The binder covered a largely hydrophobic surface on an Lrp/AsnC family transcriptional regulator from Bacillota, made up of an exposed strand edge, the loop following it and a neighboring helix. All structures and binding effects described here are computational predictions, not experimental results.

Target sequence: TERVRRLEDDGVIEGYTIKINKKKLGLSIDCIVKVTMKNGQYEKFKIFIKEYKRSEWCYRIAGDGCFLVKLLVKSLNDIEEFINHISSYAITETIIAFSEVTINNSINKFLGE

Starting binder, a 65-residue minibinder: GEEKKEEIKKVLEELIELAKEEGKEDPLKLALKLVMKGNPVRVYGESDDPEVRELVRKLREIISQ

Co-folded model of the target and the binder:
């Protein structure tokens, strides 16, 4: 529409993306892992997680824990692989969510409609 | 211990069966496998089924003991 075209011309819209059905690609389970360093080896973990193939995002957190990591996994083996990679210097707790609250981030939301 | 793990297993098995009605069982099956391997787990979710909500509450209480 003319409104969308104007936002593109002004550089407010920089591109488009798609929403992927992860289950149809065999990435059927999202999990979040709270990672706590045993001996303060924060840099070792940061180096590992930057290159880890199944990490979607990672936040450094304060308070209870050290990092919060979202993994894209196909099976238990993927989670165990992650845990085993860091078990010598980190403790993990896996957060399993069986429901999702869907948030629609449409252009109308940003325009106050 | 083993008694706590067995109690968690029983609750998760019941929860998995009820969650099938909403198509929400797969993450719970993963949680069960993690628990049986001795990995620390927490489980969260919403459901329209009051039995599911009660089992989730019970599960969280057991895990936090």
């Amino acid at each position: 529409t003319e409104r969308v075209r104007r936002l593109e011309d002004d550089g407010v819209i920089e591109g488009y993306t798609i929403k992927i059905n992860k289950k149809k690609l065999g990435l059927s389970i999202d999990c979040i892992v709270k990672v706590t360093m045993k001996n303060g080896q924060y840099e070792k973990f940061k180096i590992f997680i930057k290159e880890y193939k199944r990490s979607e995002w990672c936040y450094r957190i304060a308070g209870d824990g050290c990092f919060l990591v979202k993994l894209l996994v196909k099976s238990l083996n993927d989670i165990e692989e992650f845990i085993n990679h860091i078990s010598s210097y980190a403790i993990t707790e896996t957060i399993i969510a069986f429901s999702e609250v869907t948030i629609n981030n449409s252009i109308n939301k940003f325009l106050g409609e | 211990g083993e008694e706590k793990k067995e109690e968690i297993k029983k609750v998760l098995e019941e929860l998995i069966e009820l969650a099938k009605e909403e198509g929400k069982e797969d993450p719970l099956k993963l949680a069960l496998k993690l628990v049986m391997k001795g990995n620390p787990v927490r489980v969260y979710g919403e459901s329209d089924d009051p039995e599911v909500r009660e089992l989730v509450r019970k599960l969280r209480e057991i895990i936090s003991q």

A short binder strand and the loop before it paired with the backbone of target Thr94, Ile96 and Phe98. The binder's second helix lay across target Ile29, Leu76, Ile79 and Ile96, and several binder side chains gathered around target Phe98. Each variant was built on the best design so far, the incumbent, and compared with it.

The first variant was I8M+N39I+R53Q. Binder Asn39 grazed target Glu80 and Ile83, while the other two positions had no stable contact. It ranked worse and gave no reliable pose, so the responsible substitution could not be identified.

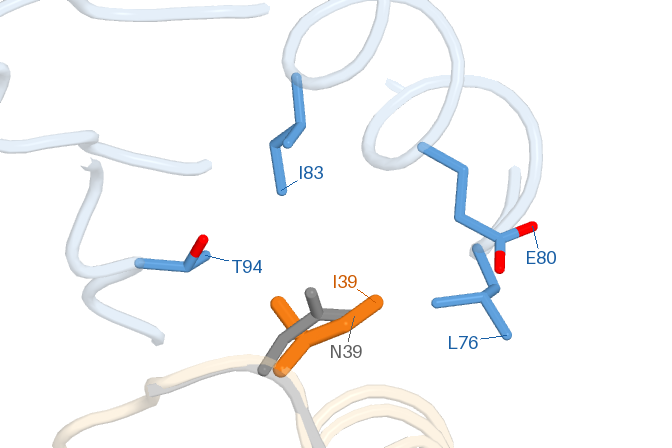
N39I near target Glu80 and Ile83, with the old side chain in gray, the new one in orange and target residues in blue. Each close-up shows one of several predicted models, with close polar atoms joined by dashes; the text follows the consensus of the predictions, so the two can differ.

D26E+K33Q+N39I combined the same loop substitution with changes at binder Asp26, which had no lasting contact, and Lys33, which rested on target Leu76. The modelled interface improved, and this became the incumbent. Binder Ile39 packed against target Ile83, Gln33 stayed on Leu76, and Glu26 brushed Ile29. A nonpolar side chain at 39 plausibly suited its hydrophobic neighbor, though its share was not isolated.

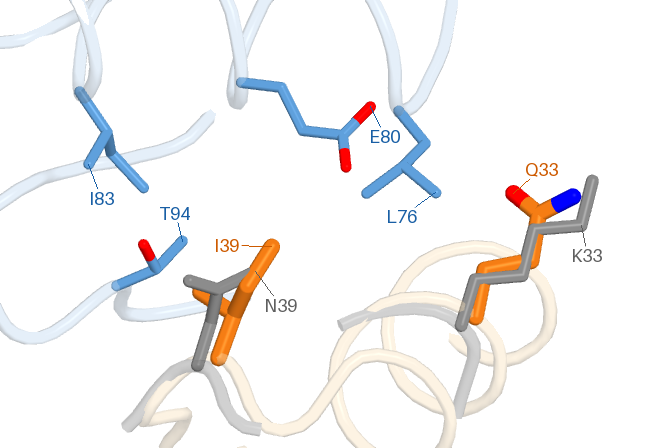
N39I and K33Q beside target Leu76, Glu80 and Ile83.

In K9I+E21K+P27I, only binder Pro27 had been touching the target, at Phe98. The ranking was essentially unchanged, and the incumbent stayed. Binder Ile27 and Val41 both gained contact with target Ile96, but the extra packing brought no net benefit.

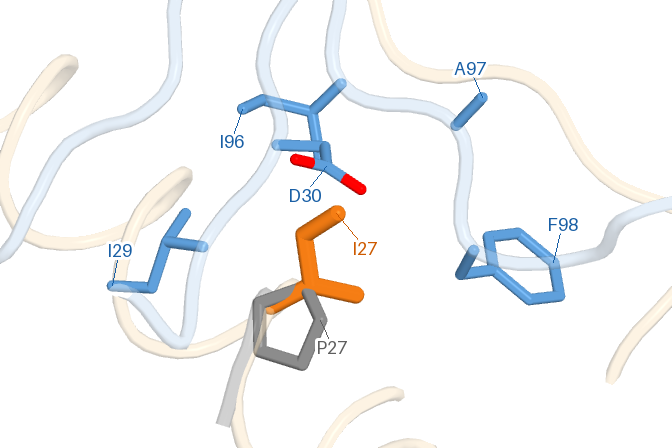
P27I near target Ile29, Ile96 and Phe98.

I16V+I39L+V56M altered binder Ile39, on target Ile83, and Val56, on target Phe98, along with a position outside the interface. Expected affinity stayed about level, so nothing was adopted. Both new interface residues kept the old partners, suggesting some tolerance for exchanges among nonpolar side chains.

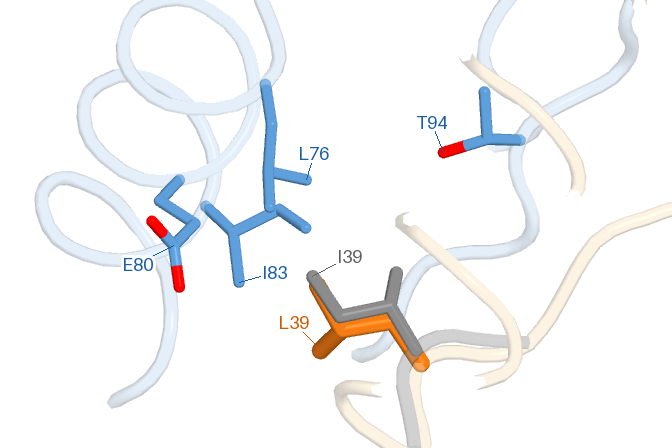
I39L beside target Glu80 and Ile83.

Next came K24E+P27Y+L30E+Q33N. Binder Lys24 and Pro27 lay on target Phe98, Gln33 on Leu76, and Leu30 amid Ile29, Leu76, Ile79 and Ile96. The variant ranked far worse and could not be placed with confidence. Burying a carboxylate among aliphatic side chains at position 30 was a likely cost, although the other substitutions may have contributed.

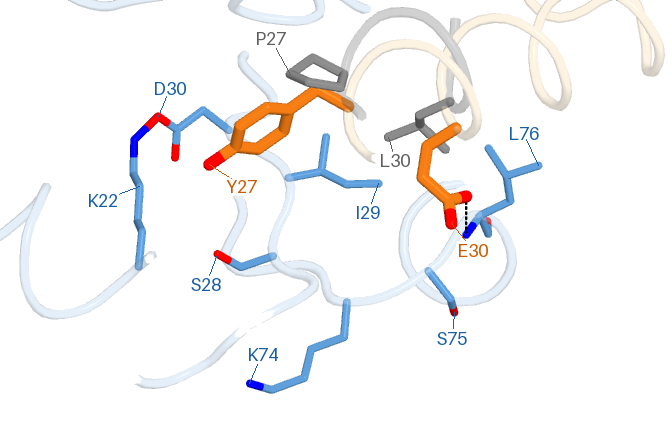
L30E and P27Y near target Ile29, Asp30 and Leu76.

G1S+P27I+L34M+I63Q changed two non-contacting positions, plus binder Pro27, on target Phe98, and Leu34, on target Leu76, Ile79, Thr94 and Ile96. It was expected to enhance affinity and took over as incumbent. Binder Ile27 spanned target Ile29, Ile96 and Phe98, while Met34 kept the leucine's partners except Leu76. Binder Lys37 gained a salt bridge to target Glu80, and Ile39 packed on that glutamate. The Arg42 bridge to target Glu93 lapsed, as did some packing by binder Leu30 and Tyr44. P27I had brought no gain in different company, so flexible Met34 may have helped the helix settle.

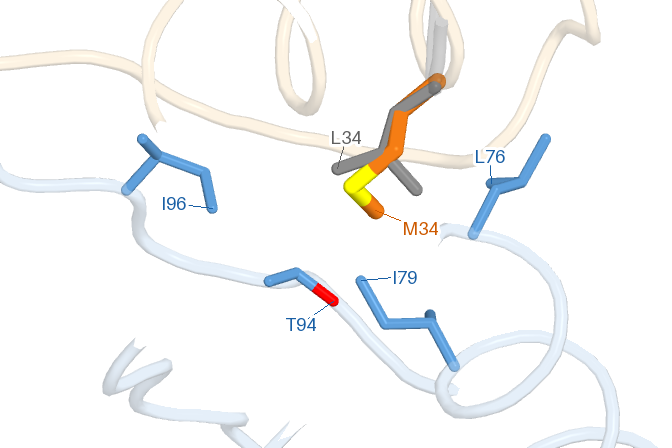
L34M among target Leu76, Ile79, Thr94 and Ile96.

K24M+K37Y replaced two binder lysines: Lys24 on target Phe98, and Lys37, which lay on target Leu76 and paired with Glu80. The modelled interface deteriorated, and the variant was dropped. Both new residues still packed, but tyrosine could not form the salt bridge, and binder Ala31, Ile39 and Val43 lost contacts. The missing charge pair probably mattered.

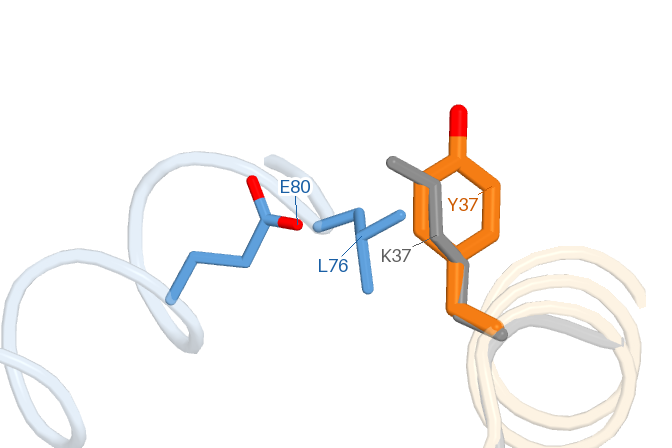
K37Y beside target Leu76 and Glu80.

K37D+R42S+G45W changed the same Lys37, together with binder Arg42, which packed on target Glu93 within the strand pairing, and Gly45, which skimmed target Phe98 and Ser99. Predicted affinity fell sharply, and no credible complex emerged. Aspartate would face a like charge at target Glu80, serine would cover little of Glu93, and tryptophan might not fit where glycine had been.

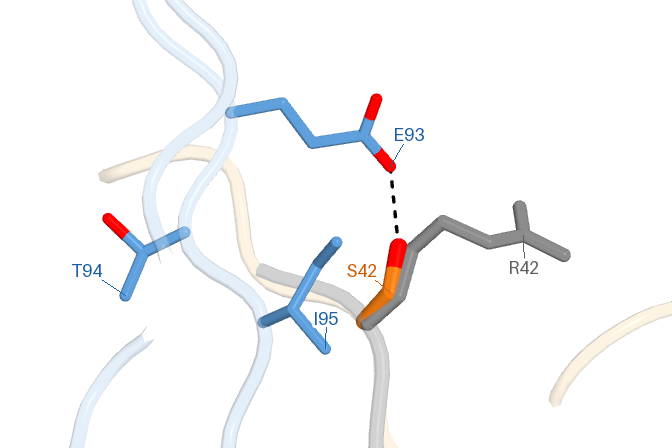
R42S near target Glu93, Thr94 and Ile95.

L30E+G45A revisited that glycine and binder Leu30, now seated on target Ile29, Leu76 and Ile79. It ranked far below the incumbent, with its binding mode unresolved. This second loss involving Glu30 again suggested that the hydrophobic patch accommodated charge poorly.

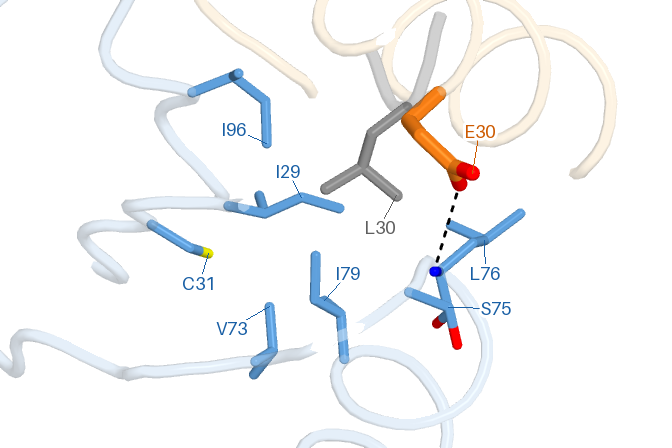
L30E among target Ile29, Leu76, Ile79 and Ile96.

In L15F+V43P, binder Leu15 had no steady contact, whereas Val43 sat in the strand against target Ile96 and Phe98. The result was a steep drop in rank and no dependable pose. Proline lacks an amide hydrogen and restricts the backbone, so it probably distorted the strand, though the bulkier Phe15 could also have disturbed the fold.

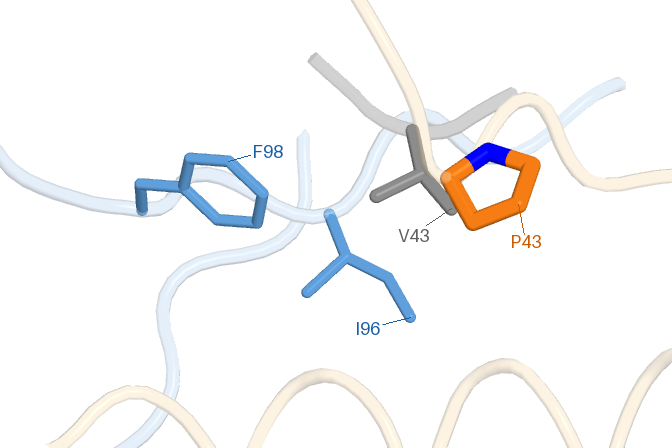
V43P beside target Ile96 and Phe98.

L28V+A31G+M34D involved three residues of the binder's second helix: Leu28 on target Phe98, Ala31 on Ile96, and Met34 on Ile79, Thr94 and Ile96. It was expected to reduce affinity greatly, and its placement was uncertain. All three substitutions removed nonpolar surface and tend to weaken helices, and Asp34 would also bury a charge.

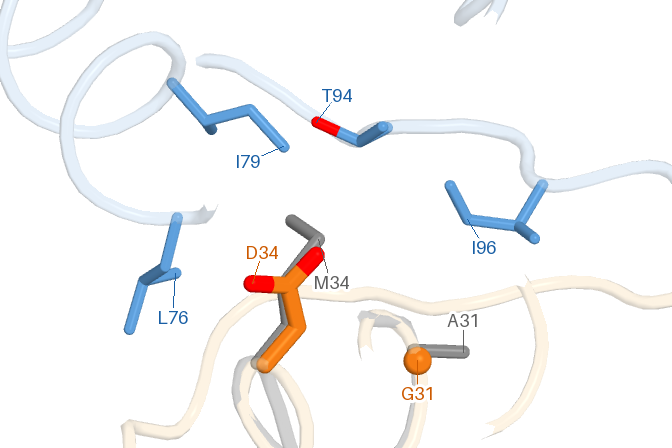
M34D and A31G near target Ile79, Thr94 and Ile96, with the variant laid onto the earlier design's pose.

Q33I+M34V+Y44I changed Met34 again, along with binder Gln33, by now only grazing target Leu76, and Tyr44, whose backbone bonded to target Ile96 and Phe98. The modelled interface deteriorated badly. Binder Ile33 packed on target Leu76, and Ile44 on Ile95 and Ala97 with the backbone bonds intact. However, Val34 reached only target Ile96, and binder Leu30 also lost Ile79. A short, branched residue at 34 may have left that patch underfilled.

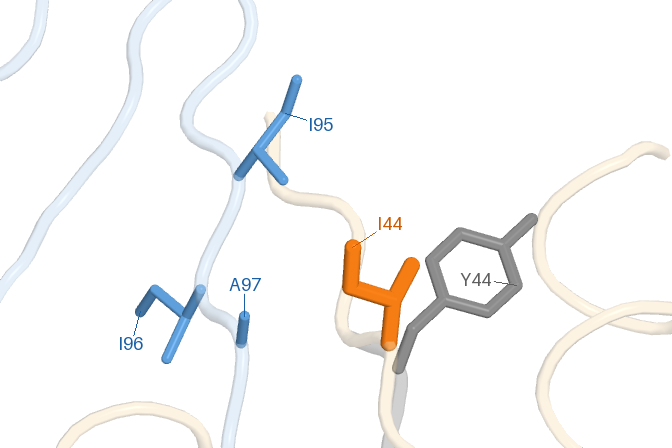
Y44I beside target Ile95, Ile96 and Ala97.

I27V+L28D+P40F acted on binder Ile27 and Leu28, both against target Phe98, and on Pro40, which lay on target Glu93 and made a backbone bond to Thr94. This variant ranked much worse and yielded no trustworthy pose. A charge beside the aromatic ring, or the loss of proline's rigidity ahead of the strand, could account for that.

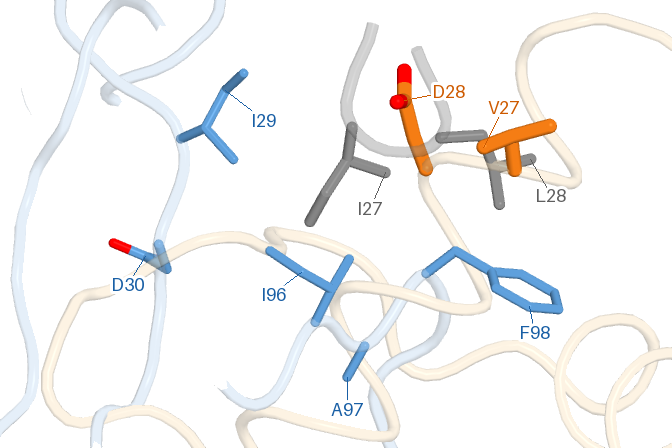
I27V and L28D near target Ile29, Ile96 and Phe98, with the variant laid onto the earlier design's pose.

K24N+Y44M+G45A altered three binder residues bordering target Phe98: Lys24 packed on it, Tyr44 bonded to its backbone, and Gly45 brushed it. Expected affinity was reduced. Binder Asn24 and Ala45 packed on Phe98 and Met44 on target Ile95, but Ile27 lost Phe98. Binder Arg42 regained target Glu93 while coming close to the like charge of target Lys34. These shifts may have outweighed the added packing.

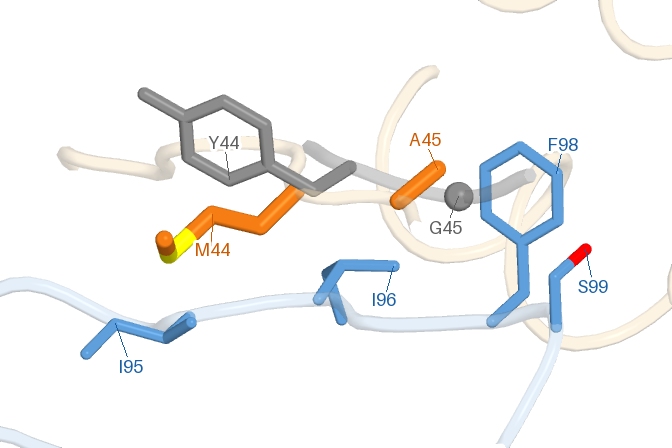
Y44M and G45A near target Ile95, Phe98 and Ser99.

L28I+I39V+P40D+R42M changed binder Leu28 on target Phe98, Ile39 on Glu80, and Pro40 and Arg42, both on Glu93. The ranking fell heavily, and no convincing pose was found. Adding an acid and removing a base beside target Glu93 probably made the local electrostatics unfavorable.

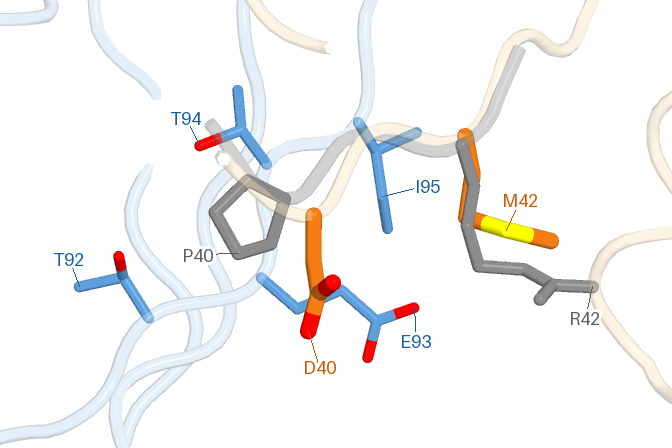
R42M and P40D beside target Glu93 and Thr94.

E3R+V56A paired a change outside the interface with a trim of binder Val56, which packed on target Phe98. It ranked better and became the incumbent. Ala56 made only slight contact, but binder Leu15 now reached target Phe98, Tyr44 regained Ile95, and the bridge from Arg42 to Glu93 returned. The smaller residue may have let the ring seat differently. Since methionine had been tolerated here earlier, simple crowding was an incomplete explanation, and Arg3 may have contributed.

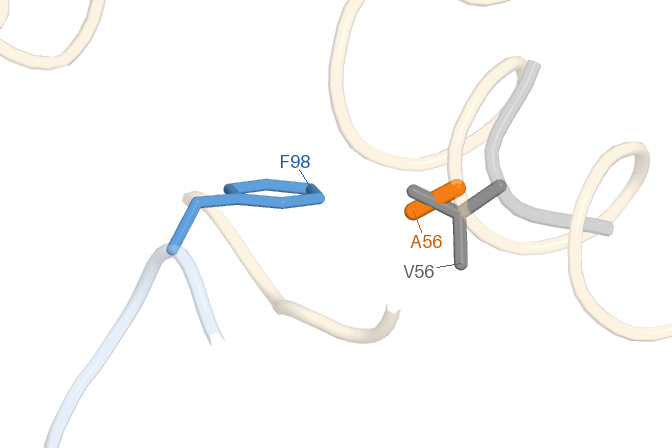
V56A beside target Phe98.

Y44H+A56V reversed that trim and replaced binder Tyr44, which lay on target Ile95. The modelled interface deteriorated severely. His44 kept the backbone bonds but lost target Ile95. Binder Val56 and Val52 packed on target Phe98, while Leu15 lost it and Val43 lost Ile96. The drop looked too large for the reversal alone, suggesting that tyrosine offered something histidine did not.

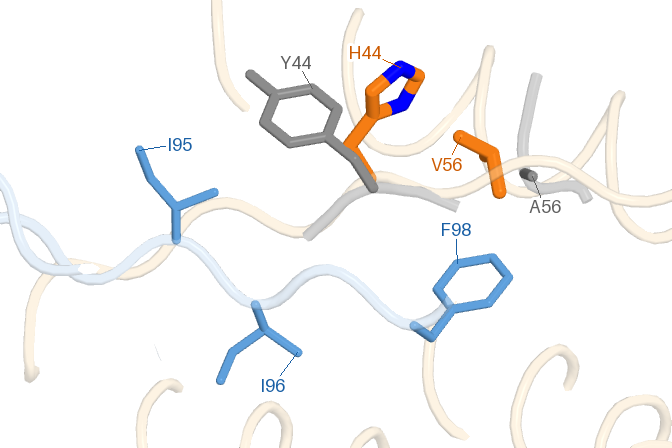
Y44H and A56V near target Ile95, Ile96 and Phe98.

K9I+R42K+R53Q changed two non-contacting positions and binder Arg42, which formed a salt bridge with target Glu93 and backbone bonds with Thr94 and Ile96. It was expected to enhance affinity and replaced the incumbent. Lys42 preserved all of these interactions, so the contacts did not explain the gain. With N39I and R53Q both now part of improved designs, I8M became the likeliest liability in the first variant.

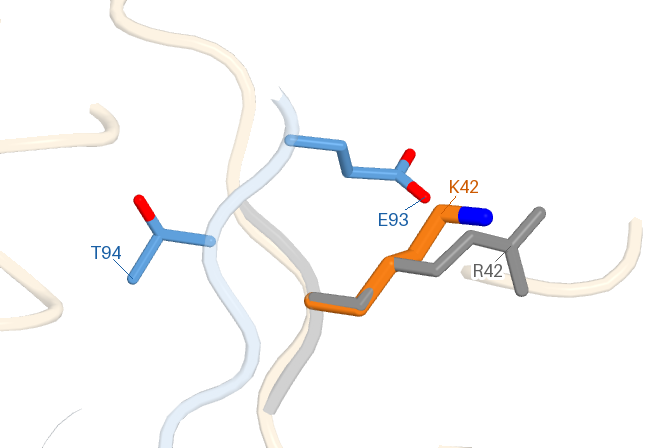
R42K beside target Glu93 and Thr94.

This design was the best overall, ranking far better than the start with a confidently predicted interface. It carried G1S+E3R+K9I+D26E+P27I+K33Q+L34M+N39I+R42K+R53Q+V56A+I63Q.

Final binder: SERKKEEIIKVLEELIELAKEEGKEEILKLALQMVMKGIPVKVYGESDDPEVQELARKLREIQSQ

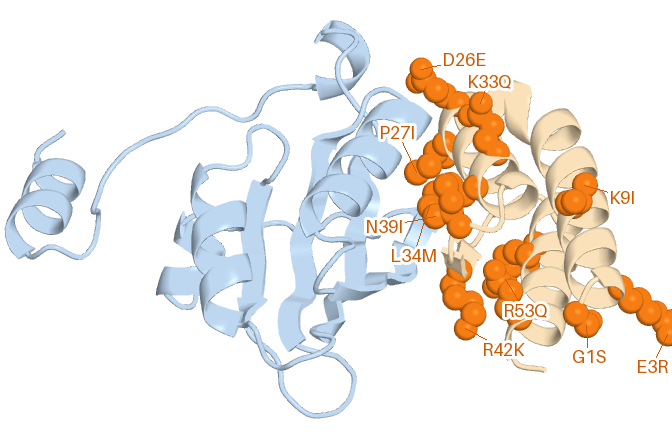
The whole final complex, with the target in pale blue, the binder in pale orange and side chains that differ from the start as orange spheres.

Although no substitution was tested alone, the predictions favored a binder that paired with the target's strand edge and covered the adjacent hydrophobic surface. Binder positions 40, 42 and 44 supplied the backbone bonds, with proline at 40, a basic residue at 42 facing target Glu93, and tyrosine at 44 over Ile95. Nonpolar binder Ile27, Leu30, Ala31 and Met34 covered target Ile29, Leu76, Ile79 and Ile96. Target Phe98 was best enclosed by binder Leu15, Lys24, Ile27, Leu28 and Val43, with a small residue at 56. At the rim, the models preferred binder Lys37 opposite target Glu80, and isoleucine or leucine at 39. They disfavored variants with acids at binder positions 28, 30, 34, 37 or 40, proline within the strand, a short side chain at 34, or replacements for Tyr44 or Gly45.